Antibody variants against an Alcaligenaceae WGR domain protein

The target is a WGR domain-containing protein from Alcaligenaceae, possibly a single domain of it. The site covers its N-terminal strands and nearby loops, an arginine-rich surface with exposed backbone.

Target sequence: METRTVNGFRVRCAVAADGDRKYRVQVWTRKIGVNAPEKCWTMAGARTFNSQDEAERNCRQLFQGIRGVRYNGEPEYSHN

Starting antibody Fv: VH: QVQLQESGPGLVKPSQTLSLTCSFSGFSLSTSDMGVGWIRQPSGKGLEWLAYIDYEDEKSYNPSLKSRLTISKDTSKNQVSLKITSVTAADTAVYFCARNYEALFDYWGQGTLVTVSS VL: DIQMTQSTSSLSASVGDRVTITCRASQRINSYVAWYQQKPGKAVKLLIYYANKLQSGVPSRFSGSGSGTDYTLTISSLQQEDFATYFCQQFFDTPFTFGQGTKLEIK

Here is the predicted structure of the unmutated complex.
């Protein structure tokens, strides 16, 4: 899996199972330099996928579209 | 006492794959928040970050080089490897590995020179 | 990408002088800055992290300051062994980027 540093946070995107043969995309953020747990974020209106491959493609696209991380750890996405 | 040492081929021909190994001691990539990164420096020039890999096998690459880079680890051997495909003269540099701890490159190796020449 | 600019490429000073090296980021980096010392043929040394925190084993004559986009490394009383090139580096965003370096030459 790929990681980035954005605004002083380590950021990764993961695919999680969401029932039998259903998948969902999660973004995890953790502030660097403190012993804080990762936080999991899901976009408003996030969908589930019936294919792991489709979920992983969406994960990569979402990950590349992260342009910032707010003070509370919430990722900011590109609107385009 | 944290120590890192780079090893590489010294001389590589254009278009070939450059393979580098970082051997380290005094820490383990099984430890939380530990990682190893690669940085290079062409002669008389600045430092360029290439990639890092962490204890969870999470990887990060410089986007300008990502298509040519592969980083991997062997935790049991305390080694990290970097491959750079399709090398040119622009890849001639001293290559450093360094420990990344809590996002900081706090211990570095002495560097190994790689020359790309016909 | 965040550019780090060290406006002075080389600097001459005498033993005992106070020396200040500057670094400017192309955007605010919230003190996510490190300073390194490089000598030919030697491992690079971390001196300062988070803009103003001294790495273990680094002499107290080294200090760092700054905020926002403007950061400095200060050597309060220059010693013979401080002849080196100094780099700033941001660790706020990947790709991690370095300043071009300031070579400190002792008169």
């Amino acid at each position: 899996m790929e990681t980035r540093t954005v605004n002083g946070f380590r950021v990764r995107c993961a695919v999680a199972a969401d029932g039998d043969r259903k998948y969902r995309v999660q973004v995890w953020t953790r502030k660097i330099g403190v012993n804080a747990p990762e936080k999991c974020w899901t976009m408003a209106g996030a969908r589930t996928f019936n294919s792991q491959d489709e979920a992983e493609r969406n994960c990569r696209q979402l990950f590349q579209g992260i342009r910032g991380v707010r003070y509370n750890g919430e990722p900011e996405y590109s609107h385009n | 006492q944290v120590q890192l040492q780079e090893s590489g081929p010294g001389l590589v021909k254009p278009s070939q794959t450059l393979s580098l190994t970082c051997s380290f001691s005094g820490f383990s990539l099984s430890t939380s928040d530990m990682g190893v990164g690669w940085i290079r420096q062409p002669s008389g020039k600045g430092l360029e970050w290439l990639a890092y890999i962490d204890y969870e096998d999470e990887k990060s690459y410089n986007p300008s080089l990502k298509s040519r880079l592969t980083i991997s680890k062997d935790t049991s051997k305390n080694q990290v490897s970097l491959k750079i495909t399709s090398v040119t003269a622009a890849d001639t540099a001293v290559y450093f590995c360094a420990r990344n701890y809590e996002a900081l490159f706090d211990y570095w190796g002495q560097g190994t020179l790689v020359t790309v020449s016909s | 990408d965040i550019q780090m600019t060290q406006s002075t490429s080389s600097l001459s000073a005498s033993v005992g002088d106070r020396v200040t090296i500057t670094c400017r980021a192309s955007q605010r980096i919230n003190s996510y800055v490190a300073w390194y010392q490089q000598k030919p043929g030697k491992a690079v040394k971390l001196l300062i992290y988070y803009a103003n925190k001294l790495q273990s084993g680094v002499p107290s004559r080294f200090s760092g300051s700054g905020s926002g986009t403007d950061y400095t490394l200060t050597i309060s009383s220059l010693q013979q062994e401080d002849f080196a090139t100094y780099f700033c580096q941001q660790f706020f965003d990947t790709p991690f980027t370095f300043g071009q370096g300031t070579k400190l030459e002792i008169k």

All structures and binding effects here are computed, not measured in a laboratory. Numbering runs sequentially along each chain. Each trial edits the incumbent, the best design so far, and is compared with it.

1. Q: Heavy Tyr52 rests against target Thr3 and Arg10 and hydrogen-bonds to the latter, while light Tyr50 grazes target Ile32 and Gly33. What does heavy Tyr52Trp + light Tyr50Ala do?

A: Predicted affinity falls sharply, and no reliable pose emerges. Tryptophan's bulk and missing hydroxyl may suit Arg10 poorly, but the edits are not separated.

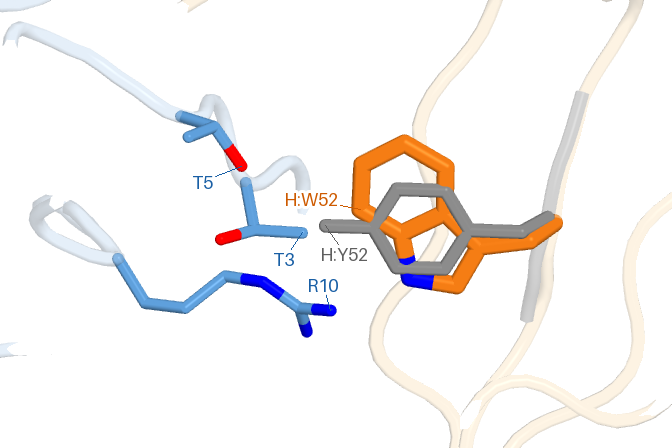
Heavy Tyr52Trp overlaid on the earlier pose near target Thr3, Thr5 and Arg10, with the old side chain gray, the new orange and the target blue. In every panel, a dashed line is a polar contact in that particular model; only those that persist from model to model count as bonds in the text.

2. Q: Heavy Asp57 brushes target Met1, heavy Glu58 touches Met1 and Thr3, and light Phe92 and Asp93 bond to the target's Asn7–Gly8 backbone. What about heavy Asp57Leu + heavy Glu58His + light Phe92Gly + light Asp93Gly?

A: The variant ranks worse, its placement uncertain. Adjacent glycines could loosen a loop that pairs with target backbone.

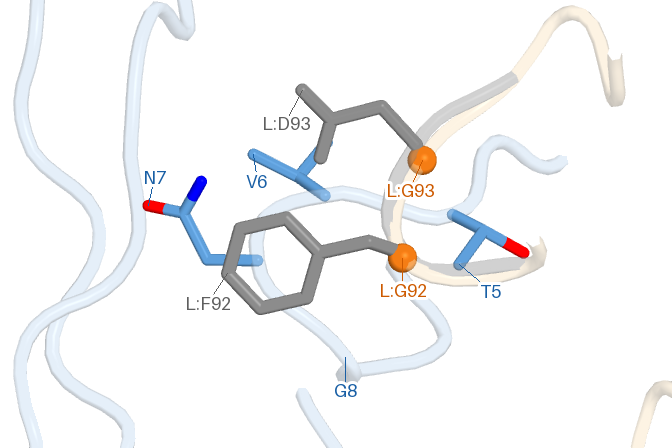
Light Phe92Gly + Asp93Gly overlaid on the earlier pose, with target Thr5 through Gly8.

3. Q: Light Tyr32 lies against target Gly8. What follows from light Tyr32Gly?

A: Binding is far less likely, by the model. No dependable pose results, but removing the ring plausibly leaves a gap and loosens CDR-L1.

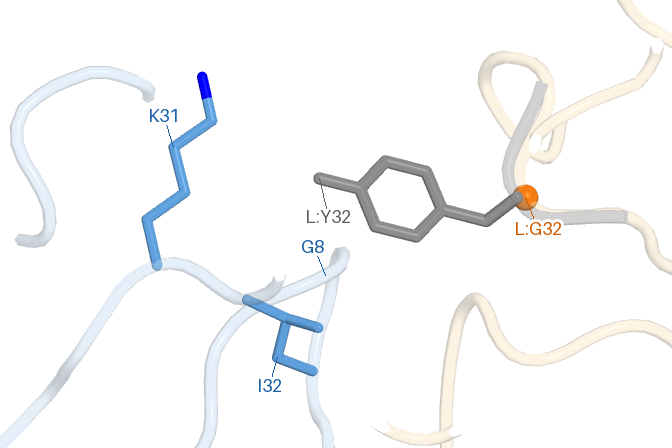
Light Tyr32Gly overlaid on the earlier pose, with target Gly8, Lys31 and Ile32.

4. Q: Heavy Ser60 hydrogen-bonds to target Thr3's backbone, and light Tyr32 covers Gly8. How does heavy Ser60Asp + light Tyr32Ile fare?

A: It ranks far worse and cannot be placed confidently. Aspartate cannot donate a side-chain hydrogen bond as serine can, and branched isoleucine may fit badly; either could be responsible.

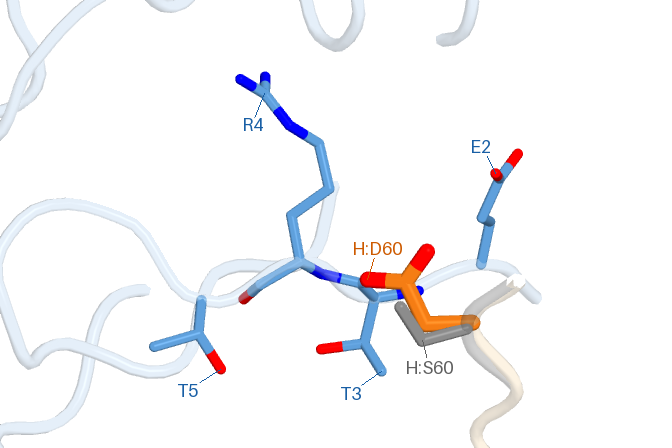
Heavy Ser60Asp overlaid on the earlier pose, with target Glu2 through Thr5.

5. Q: Light Phe92 nestles against target Asn7 and Gly8, bonding backbone to backbone. What does light Phe92His do?

A: Predicted affinity falls. The new contacts are uncertain, but histidine offers the same backbone, suggesting that the larger, nonpolar ring matters.

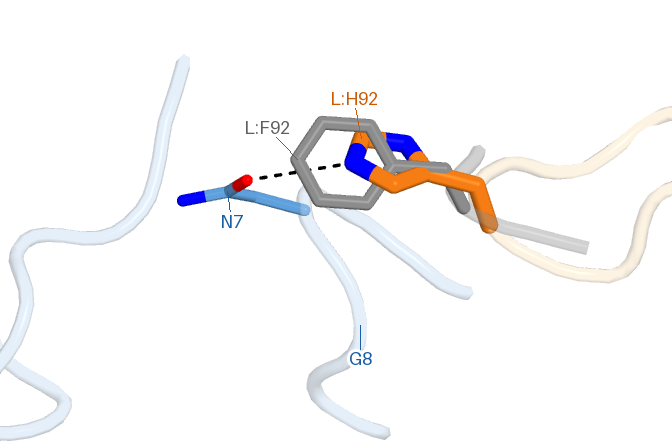
Light Phe92His beside target Asn7 and Gly8.

6. Q: Heavy Glu58 touches target Met1 and Thr3. What happens with heavy Glu58Val?

A: The ranking barely moves, so the incumbent stays. Valine also touches target Glu2, while heavy Asp33 loses its salt bridge to target Arg30, possibly offsetting any gain.

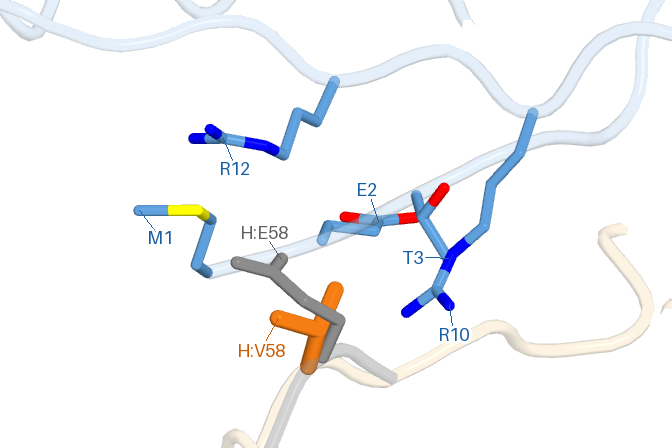
Heavy Glu58Val with target Met1, Glu2, Thr3, Arg10 and Arg12.

7. Q: Heavy Glu56 has no lasting target contact, and light Tyr50 only skims target Ile32 and Gly33. What comes of heavy Glu56Arg + light Tyr50Ser?

A: The modelled interface improves, and both edits carry forward. Heavy Arg56 forms a salt bridge with target Glu38 and lies against Arg12 despite their like charges; light Ser50 makes no steady contact. Heavy Glu58 now pairs with target Arg12, and light Tyr32 bonds to Ile32's backbone. Better charge pairing is a plausible cause.

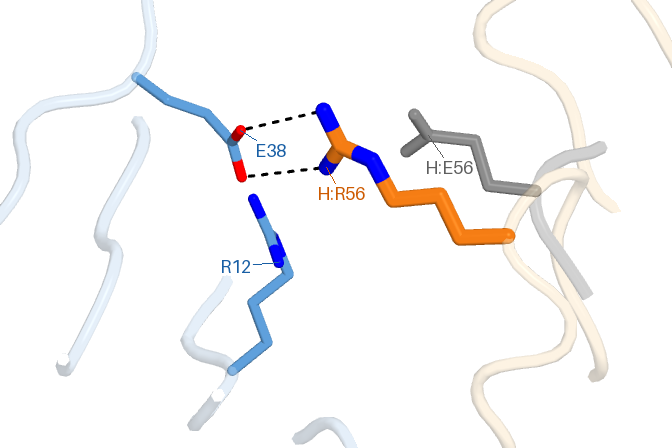
Heavy Glu56Arg with target Arg12 and Glu38.

8. Q: Heavy Tyr52 and Ser60 both meet target Thr3, while heavy Ala103 and light Tyr32 meet target Ile32. What about heavy Tyr52Thr + heavy Ser60Asn + heavy Ala103Leu + light Tyr32Phe?

A: Predicted affinity falls steeply, leaving no trustworthy pose. Lost hydrogen bonds or crowding could contribute, but no single edit can be blamed.

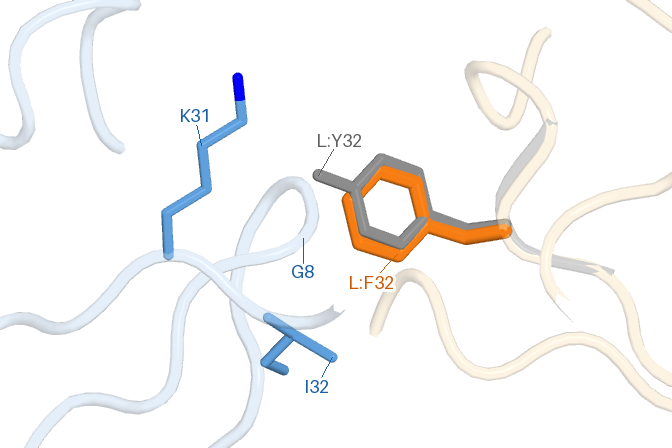
Light Tyr32Phe overlaid on the earlier pose, with target Gly8, Lys31 and Ile32.

9. Q: Light Asp93 hydrogen-bonds to target Asn7's backbone. How does light Asp93Asn compare?

A: It ranks better and becomes the incumbent. That bond persists, though light Tyr32 loses its bond to target Ile32. The contacts do not explain the gain; perhaps a neutral amide is easier to bury.

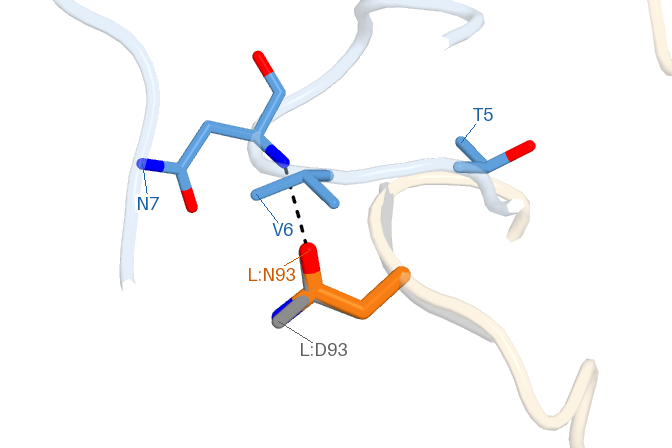
Light Asp93Asn with target Thr5, Val6 and Asn7.

10. Q: Heavy Asp33 pairs with target Arg30, and light Asn93 bonds to Asn7. What does heavy Asp33Ile + light Asn93Ser do?

A: By the model, this variant is much less likely to bind, and its pose is unresolved. Isoleucine cannot form the salt bridge, and serine may be too short to replace asparagine.

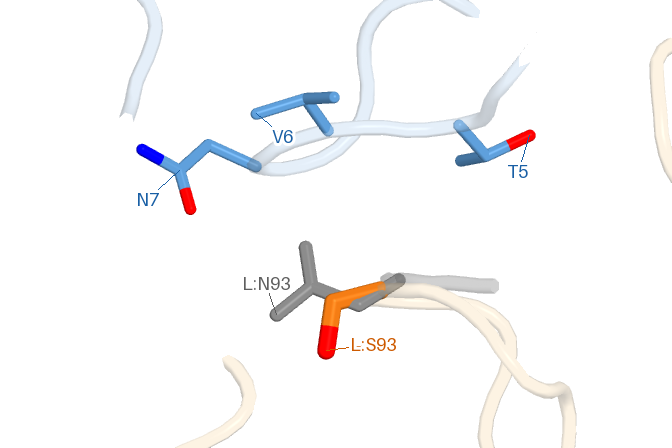
Light Asn93Ser overlaid on the earlier pose, with target Thr5, Val6 and Asn7.

11. Q: Heavy Glu58 touches target Met1 and Thr3 and forms a salt bridge with Arg12. What follows from heavy Glu58Asp?

A: Predicted affinity rises, and the edit is kept. Aspartate retains Met1 and Thr3 but gives up Arg12, so the contacts offer no clear explanation.

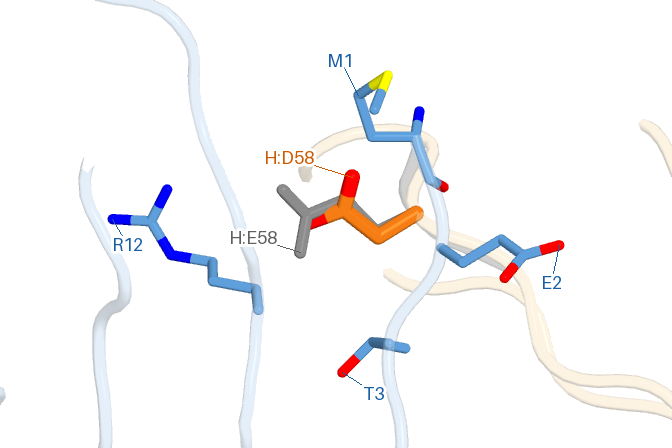
Heavy Glu58Asp with target Met1, Glu2, Thr3 and Arg12.

12. Q: Heavy Tyr52 and Arg56 engage target Arg10 and Glu38, respectively; light Phe92 and Thr94 engage Asn7–Gly8 and Thr5. How does heavy Tyr52Glu + heavy Arg56Tyr + light Phe92Leu + light Thr94Gln fare?

A: The modelled interface deteriorates badly. Both edited heavy positions disengage, and heavy Ser60 and Asn100 lose hydrogen bonds. Those losses probably outweigh a new salt bridge from heavy Asp54 to target Arg10. The light chain's backbone pairing survives.

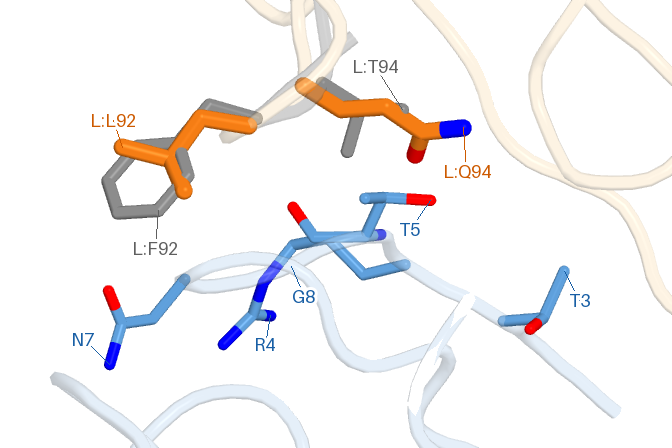
Light Phe92Leu + Thr94Gln with target Arg4, Thr5, Asn7 and Gly8.

13. Q: Heavy Arg56 lies against target Arg12 and pairs with Glu38. What does the reversal, heavy Arg56Glu, do?

A: It ranks far worse. Glutamate pairs with Arg12, but the Glu38 bridge disappears, as does one between heavy Glu102 and target Arg30. This suggests the arginine drove trial 7's gain.

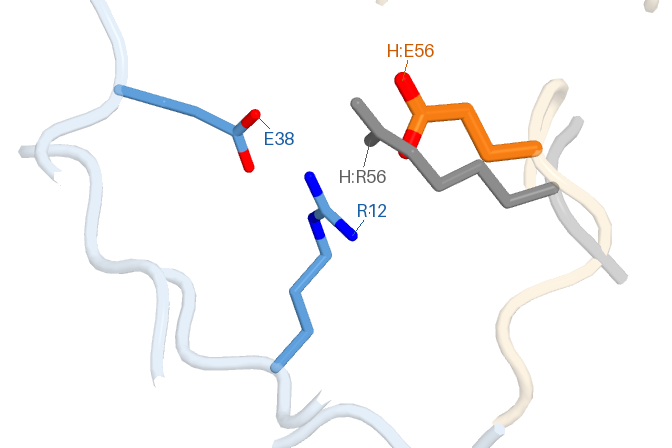
Heavy Arg56Glu with target Arg12 and Glu38.

14. Q: Light Tyr32 touches target Gly8 and Ile32, and again bonds to the latter's backbone. What about light Tyr32Asn?

A: Predicted affinity falls. Asparagine only grazes Gly8, and heavy Glu102 loses its bridge to target Arg30. A small polar residue probably fills this space poorly.

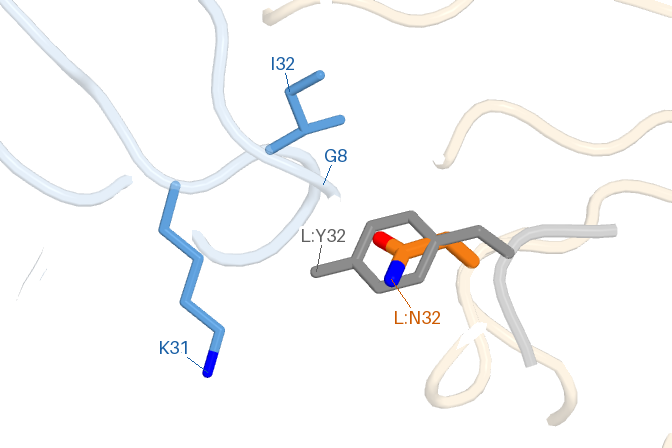
Light Tyr32Asn with target Gly8, Lys31 and Ile32.

15. Q: Light Ser50 has no stable target contact. What happens with light Ser50Tyr?

A: Predicted affinity is essentially unchanged, and serine stays. Tyrosine touches target Gly33 and bonds to its backbone, apparently to little net benefit.

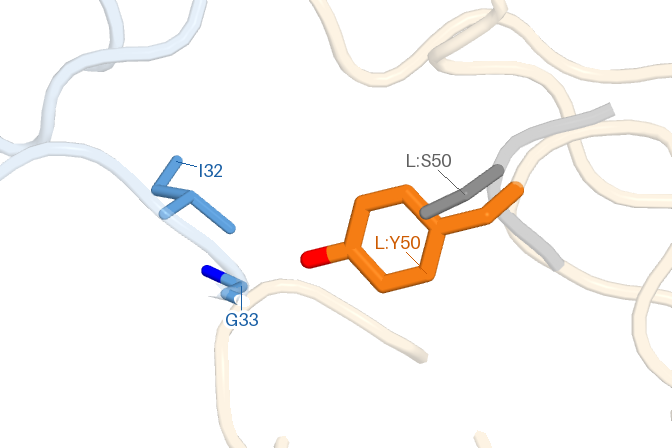
Light Ser50Tyr with target Ile32 and Gly33.

16. Q: Heavy Glu102 pairs with target Arg30 and bonds to Gly33's backbone. How does heavy Glu102Asp compare?

A: It ranks about level, leaving the incumbent in place. Both interactions persist, so either acid seems able to reach.

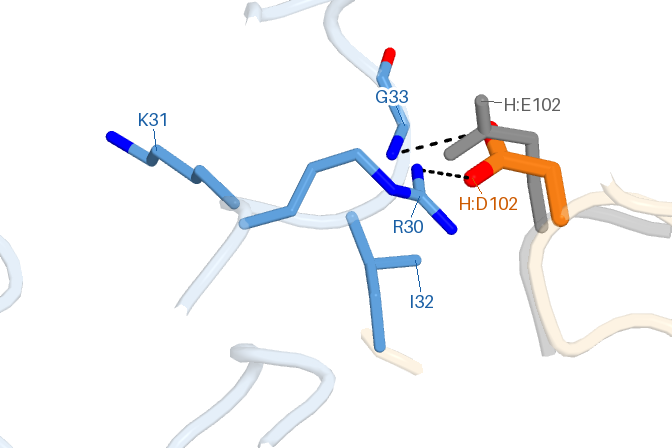
Heavy Glu102Asp with target Arg30 through Gly33.

17. Q: Heavy Ser32 lacks steady contact, heavy Asp33 and Glu102 pair with target Arg30, and light Tyr32 touches target Gly8 and Ile32. What comes of heavy Ser32Arg + heavy Asp33Leu + heavy Glu102Asp + light Tyr32Leu?

A: Binding becomes more likely, by the model, and all four edits are kept. Heavy Arg32 bonds to target Ala36's backbone, despite nearing positive Arg30. Heavy Leu33 rests on Arg30, heavy Asp102 keeps the bridge, and both Asp102 and light Leu32 touch target Ile32. Added packing may help, though credit cannot be assigned; heavy Glu102Asp alone was neutral.

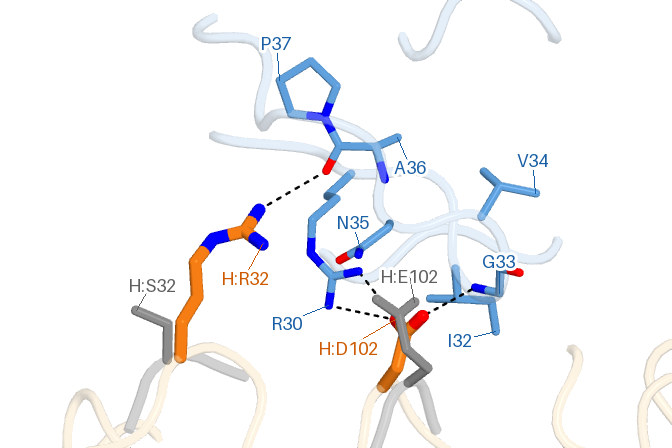
Heavy Ser32Arg + Glu102Asp with target Arg30 and Ile32 through Pro37.

18. Q: Heavy Leu33 touches target Arg30, heavy Lys59 pairs with the backbone of Met1 and Thr3, heavy Asn100 bonds to Arg10, and light Leu32 meets target Ile32. What about heavy Leu33Asp + heavy Lys59His + heavy Asn100Gln + light Leu32Gln?

A: The variant ranks far worse. Heavy Asp33 regains its salt bridge, heavy His59 and Gln100 preserve their bonds, and heavy Asp102 adds bonds to target Val34 and Asn35. However, light Gln32 scarcely reaches the target, and heavy Arg32 releases Ala36. Lost nonpolar packing may outweigh the polar gains.

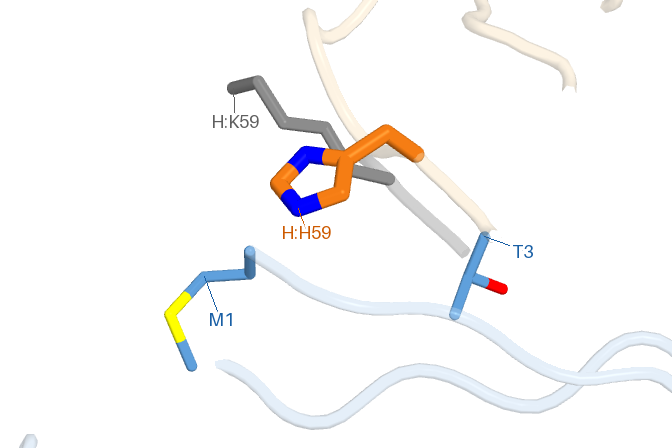
Heavy Lys59His with target Met1 and Thr3.

The best design overall comes from trial 17 and ranks far better than the start, with a confidently predicted interface. It carries heavy Ser32Arg + Asp33Leu + Glu56Arg + Glu58Asp + Glu102Asp and light Tyr32Leu + Tyr50Ser + Asp93Asn.

Final Fv: VH: QVQLQESGPGLVKPSQTLSLTCSFSGFSLSTRLMGVGWIRQPSGKGLEWLAYIDYRDDKSYNPSLKSRLTISKDTSKNQVSLKITSVTAADTAVYFCARNYDALFDYWGQGTLVTVSS VL: DIQMTQSTSSLSASVGDRVTITCRASQRINSLVAWYQQKPGKAVKLLIYSANKLQSGVPSRFSGSGSGTDYTLTISSLQQEDFATYFCQQFFNTPFTFGQGTKLEIK

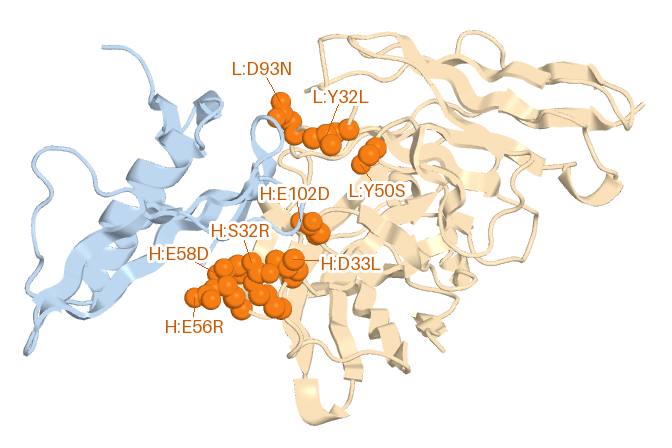
The final complex, with the target pale blue, the binder pale orange and side chains changed from the start as orange spheres.

The predictions favor a binder that pairs with the target's N-terminal backbone through heavy Lys59 and light Phe92 and Thr94. Nearby, single edits support a nonpolar ring at light 92, a neutral amide at light 93 and the shorter acid at heavy 58. Heavy 56 strongly prefers arginine to glutamate, although its bridge to target Glu38 is absent from the final model. Heavy Tyr52, Ser60 and Asn100 hydrogen-bond to target Thr3 or Arg10 and look worth keeping, though they change only in combinations.

Around target Arg30 and Ile32, the model accepts either acid at heavy 102 and favors the combination containing heavy Arg32, heavy Leu33 and light Leu32. Light 50 tolerates serine or tyrosine. The predictions argue against glycine or a small polar residue at light 32, and against judging an edit by its new salt bridges alone.